Researcher: The target is an ACT domain protein from Eubacteriales. The site is mainly a patch of strands, bordered by loops and helices, and the binder is a nanobody, numbered sequentially along its chain.

Target sequence: MFIKQLSVFLENKRGRLVEITELIAQAGIDLRAVSLADTSDFGILRVIVDKPDEAEKVLRAAGHTVALTDVIAVGLKDDPGQFSKAIKVLAENNIQVEYMYAFTGNHQGTAYVIMKLDDLDAGIKALNQSGATILTTDDVYNM

Starting nanobody: QVQLQESGGGLVQAGGSLRLSCAASGNISSFPLLGWYRQAPGKEREFVAAINTSGRTFYADSVKGRFTISRDNAKNTVYLQMNSLKPEDTAVYYCASILEQYWGQGTQVTVSS

Modeller: All structures and outcomes here are computed, with none measured at the bench. Each mutant is made from the best design so far, the incumbent, and its edits carry forward only if it takes that place.

Researcher: Take L99V in the binder's CDR3. The leucine rests against target S7, F9, I44, T65, V66 and A67.

Modeller: The mutant underperforms badly in silico, with no reliable binding arrangement. Valine is shorter and branches near the backbone, so it probably cannot fill this patch as leucine does.

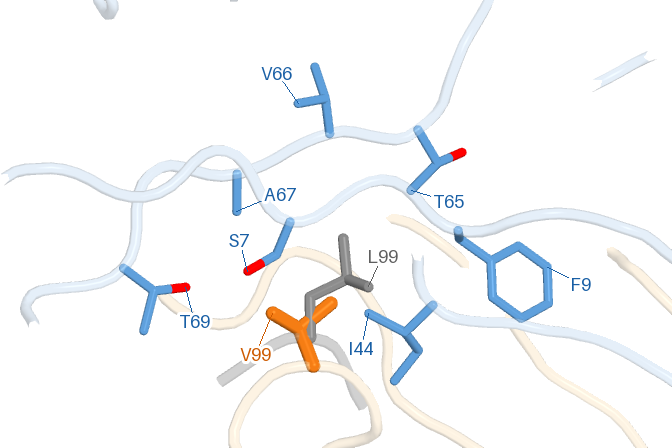
L99V near target S7, F9, I44 and T65 to A67, with the old side chain gray, the new one orange and target residues blue. Each close-up shows one of several predicted models, with close polar atoms joined by dashes; only those that persist from model to model count as bonds in the text.

Researcher: What about F58G in CDR2? That ring lies against target F9 and E11.

Modeller: It is expected to reduce affinity sharply, and the complex cannot be placed with confidence. Glycine removes the whole side chain, presumably uncovering target F9 and loosening the binder's backbone.

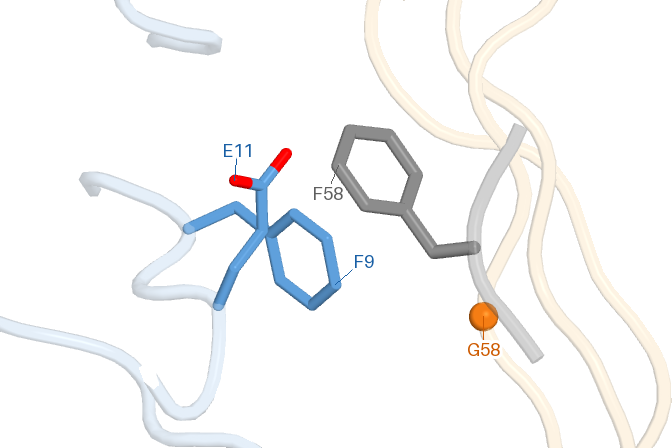
F58G beside target F9 and E11.

Researcher: In CDR1, L33 meets target F9 and T65. How does L33H fare?

Modeller: The modelled interface deteriorates. Histidine touches the same pair, but binder P32 slips from target V66 and A67 toward T65. A flat, polar ring may fit this partly hydrophobic spot less well.

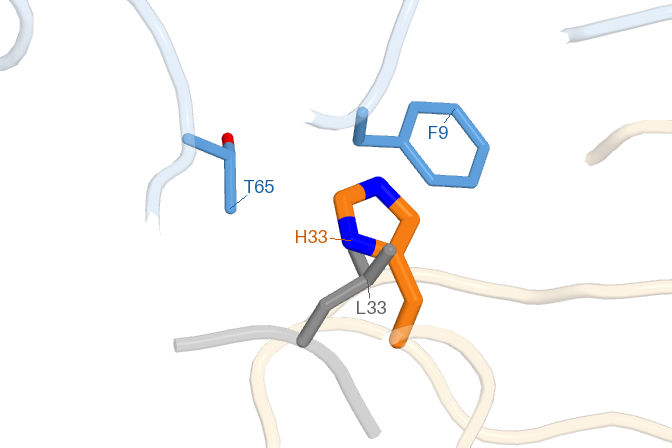
L33H with target F9 and T65.

Researcher: And N52D, where the CDR2 asparagine hydrogen-bonds to target T65?

Modeller: Predicted affinity is essentially unchanged, so N52 stays. Aspartate only grazes T65, while binder R56 picks up a hydrogen bond to it, perhaps compensating.

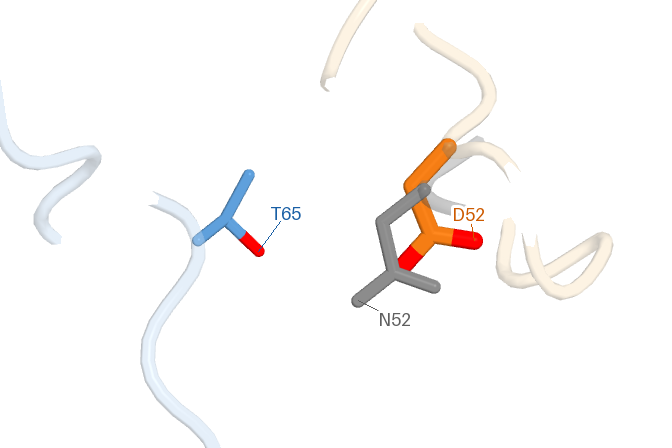
N52D next to target T65.

Researcher: Consider P32W+R56D. P32 in CDR1 sits on target V66 and A67. R56 in CDR2 forms a salt bridge with target E11, though it also lies near the positive R16.

Modeller: This pair underperforms in silico. Tryptophan contacts target R60 and A67, aspartate finds no lasting partner, and binder L99 loses target I44. Either the added bulk or the missing salt bridge could be responsible.

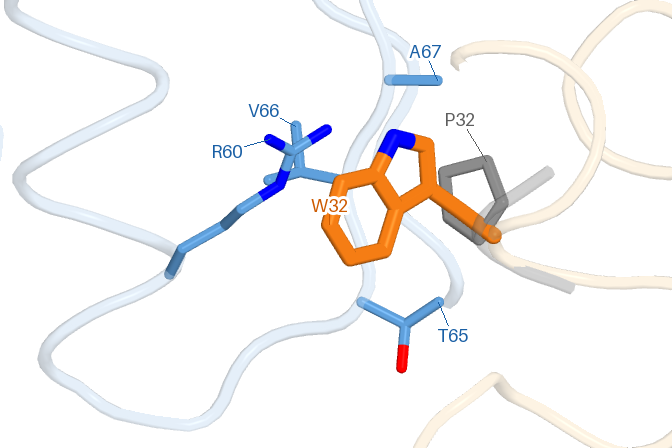
P32W among target R60, T65, V66 and A67.

Researcher: What happens with F58I+Q101N? F58 covers target F9 and E11, while Q101 in CDR3 just brushes target R46.

Modeller: The modelled interface improves, and this becomes the incumbent. Isoleucine keeps the F9 contact, and asparagine hydrogen-bonds to target E98, although binder Y37 leaves target F42. The shorter amide may be better placed for bonding, but the two edits share the credit.

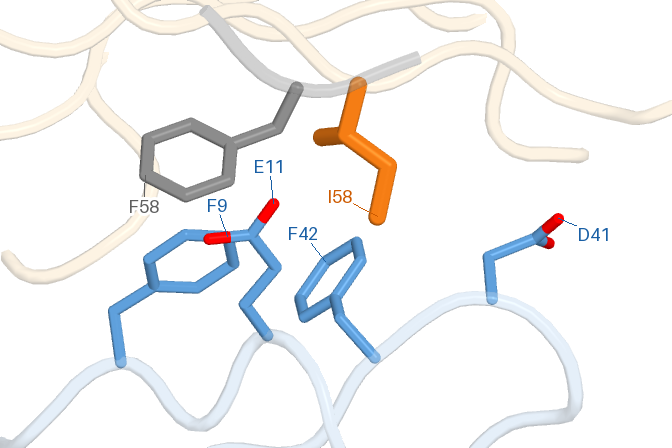
F58I near target F9, E11, D41 and F42.

Researcher: Now P32F+L99Y. The proline contacts target V66 and A67, and the leucine spans the strand patch that includes them.

Modeller: Predicted affinity falls steeply, and no trustworthy complex emerges. Two large rings aimed at adjoining surface may crowd each other, though their effects cannot be separated.

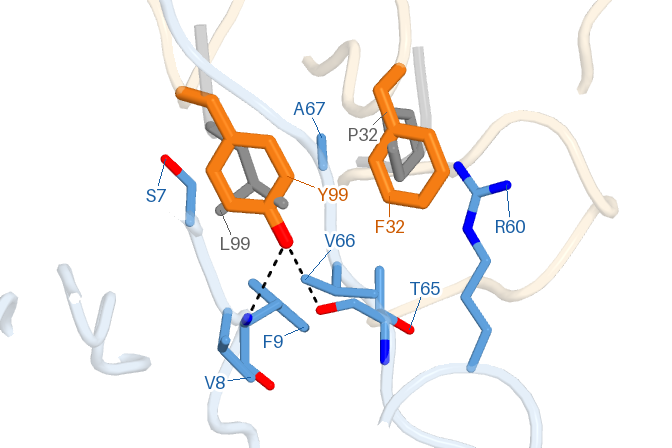
P32F+L99Y with target S7 to F9, R60 and T65 to A67.

Researcher: I98 in CDR3 leans on target F42. What does I98P do?

Modeller: It outperforms the incumbent in silico and replaces it. Proline itself only skims target I44. Elsewhere, binder F47 trades target D41 for F9, binder I58 reaches target E11, and N52 loses its hydrogen bond. Proline restricts the backbone, so it may hold the neighbouring L99 in a favorable position.

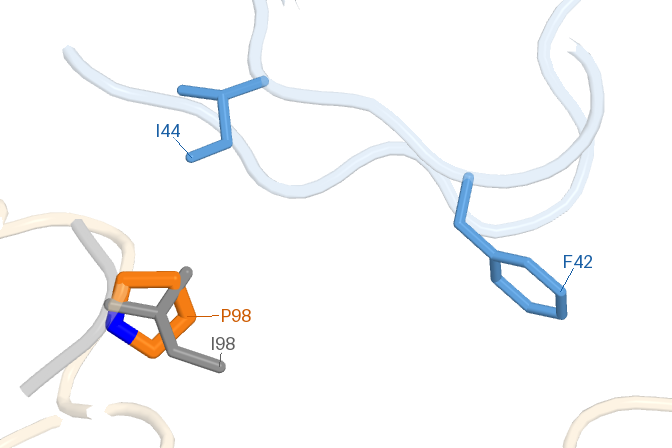
I98P beside target F42 and I44.

Researcher: How about L99F? In this incumbent, the leucine also touches target V8, and its backbone hydrogen-bonds to target S7.

Modeller: The modelled interface deteriorates severely. Phenylalanine contacts the same residues, but the binder shifts, losing both that backbone bond and the bond from N101 to target E98. The ring seems too bulky to let the backbone settle.

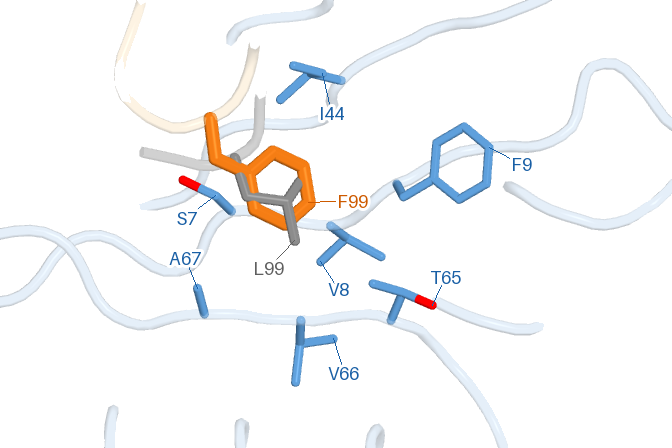
L99F against target S7 to F9, I44 and T65 to A67.

Researcher: Then I58Y, with the isoleucine now touching target F9, E11 and F42?

Modeller: That is expected to enhance affinity, making it the new incumbent. Tyrosine keeps F9 and E11 while giving up F42. Its broad ring plausibly covers F9 better, with a polar tip suited to the glutamate's surroundings, though no new hydrogen bond appears.

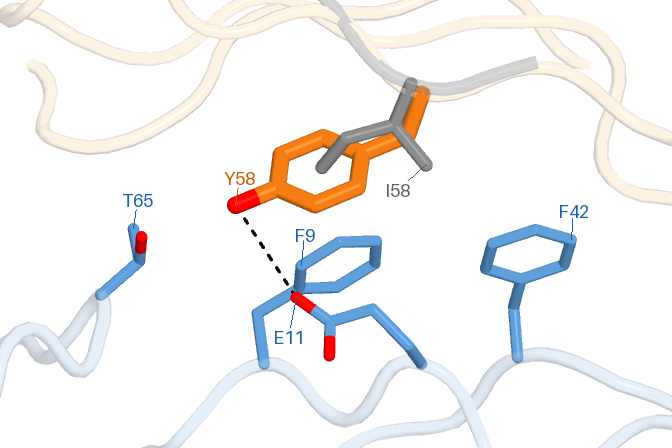
I58Y with target F9, E11, F42 and T65.

Researcher: What if Y58M replaces that ring lying on target F9 and E11?

Modeller: Methionine underperforms in silico. It touches the same residues, so contacts alone do not explain the difference. A flexible chain may offer a poorer packing surface than a rigid ring.

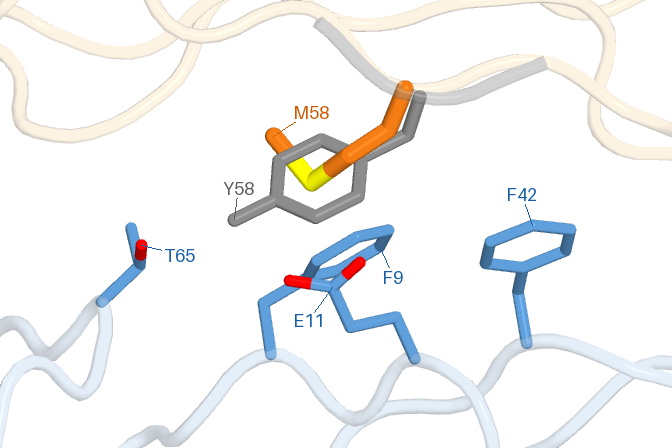
Y58M with target F9, E11, F42 and T65.

Researcher: L33 still rests on target F9 and T65. What is the result of L33V?

Modeller: A large drop in predicted affinity. Valine retains both partners and binder A50 gains target F9, but L99 loses its backbone bond to target S7. The shorter side chain may alter how the binder seats.

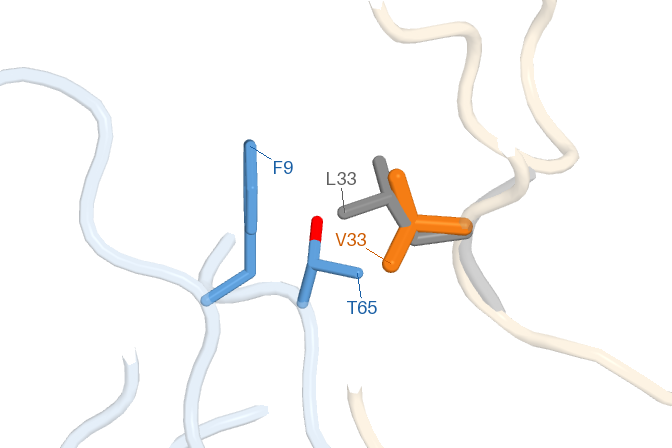
L33V beside target F9 and T65.

Researcher: Take P32D+P98I. P32 lies on target V66 and A67, and P98 has only a glancing contact with target I44.

Modeller: The mutant underperforms by a wide margin in silico. Aspartate forms a salt bridge with target R60, and isoleucine returns to target F42. However, binder F47 leaves target F9, and L99 loses V8 and its bond to S7. Undoing the helpful P98 probably contributes, leaving aspartate's own effect unclear.

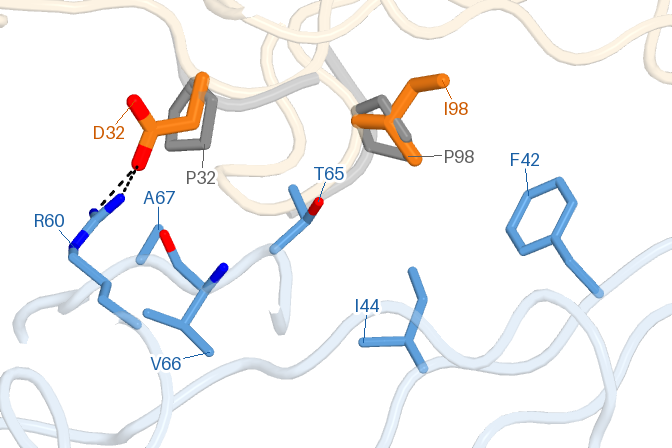
P32D+P98I near target F42, I44, R60 and T65 to A67.

Researcher: And P98R alone, at that same light contact with target I44?

Modeller: It is expected to reduce affinity greatly. Arginine lies against I44 but brings its positive charge near target R46. Repulsion and the loss of proline's rigidity are both plausible causes.

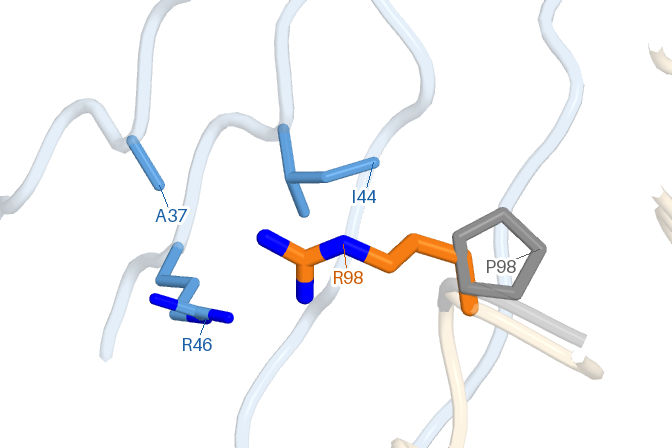
P98R with target A37, I44 and R46.

Researcher: N101 hydrogen-bonds to target E98 and rests on target Y99. What does N101D give?

Modeller: The modelled interface deteriorates, with both interactions gone. Aspartate matches asparagine in size, but lacks its hydrogen-bond donor and probably repels the negative E98.

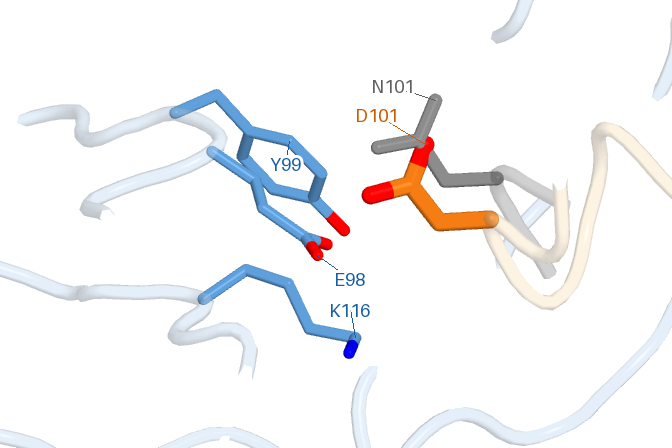
N101D near target E98, Y99 and K116.

Researcher: What about N101L, replacing the same amide beside target E98 and Y99?

Modeller: Leucine underperforms in silico. It touches both residues, but its side chain cannot hydrogen-bond, and binder L99 loses target V8 and the bond to S7. The amide may therefore help anchor CDR3.

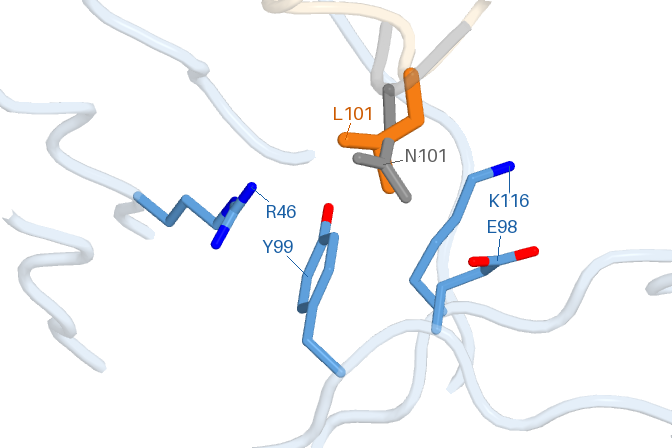
N101L among target R46, E98, Y99 and K116.

Researcher: Consider P32N+L99N. The proline sits on target V66 and A67, and the leucine covers the strand patch while bonding to target S7.

Modeller: The pair is expected to reduce affinity drastically, and yields no dependable binding arrangement. Polar amides are probably poor partners for this largely hydrophobic surface, though neither edit is isolated.

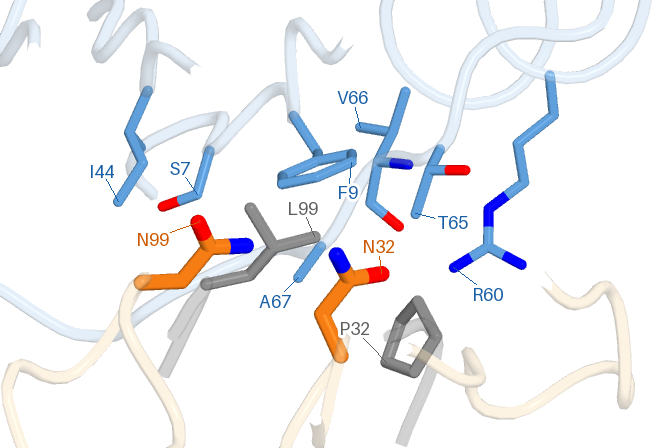
P32N+L99N with target S7, F9, I44, R60 and T65 to A67.

Researcher: Which design is best overall?

Modeller: The one carrying F58Y+I98P+Q101N relative to the start, which it far outperforms in silico, with a confidently modelled interface.

Its sequence: QVQLQESGGGLVQAGGSLRLSCAASGNISSFPLLGWYRQAPGKEREFVAAINTSGRTYYADSVKGRFTISRDNAKNTVYLQMNSLKPEDTAVYYCASPLENYWGQGTQVTVSS

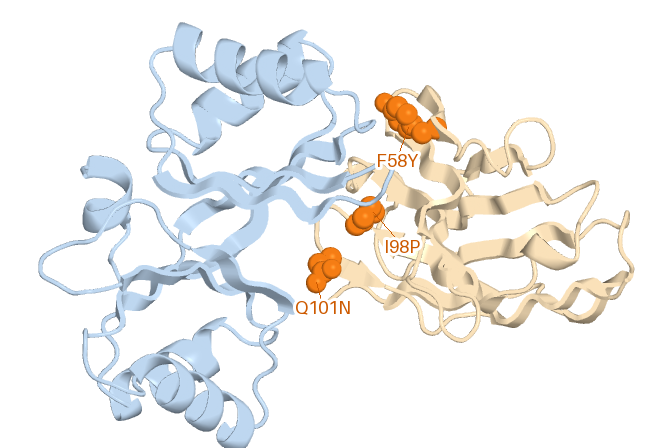
The final complex, with the target pale blue, the binder pale orange and side chains that differ from the start as orange spheres.

Researcher: So what does this target want from a binder?

Modeller: The predictions favor well-fitted hydrophobic cover around target F9, I44 and T65 to A67. Binder L99 is central, with its backbone bonded to target S7, and both smaller valine and larger phenylalanine do much worse. Target F9 is also covered by binder L33, F47 and position 58, where tyrosine is preferred.

At the edges, they favor proline at binder position 98 and a small hydrogen-bond donor, N101, facing target E98. P32 and the salt bridge from R56 to target E11 remain, but were changed only in paired edits, so their importance is less certain.

They disfavor shortening or adding polarity to L33, stripping the side chain from position 58, and placing positive charge near target R46 or negative charge near target E98.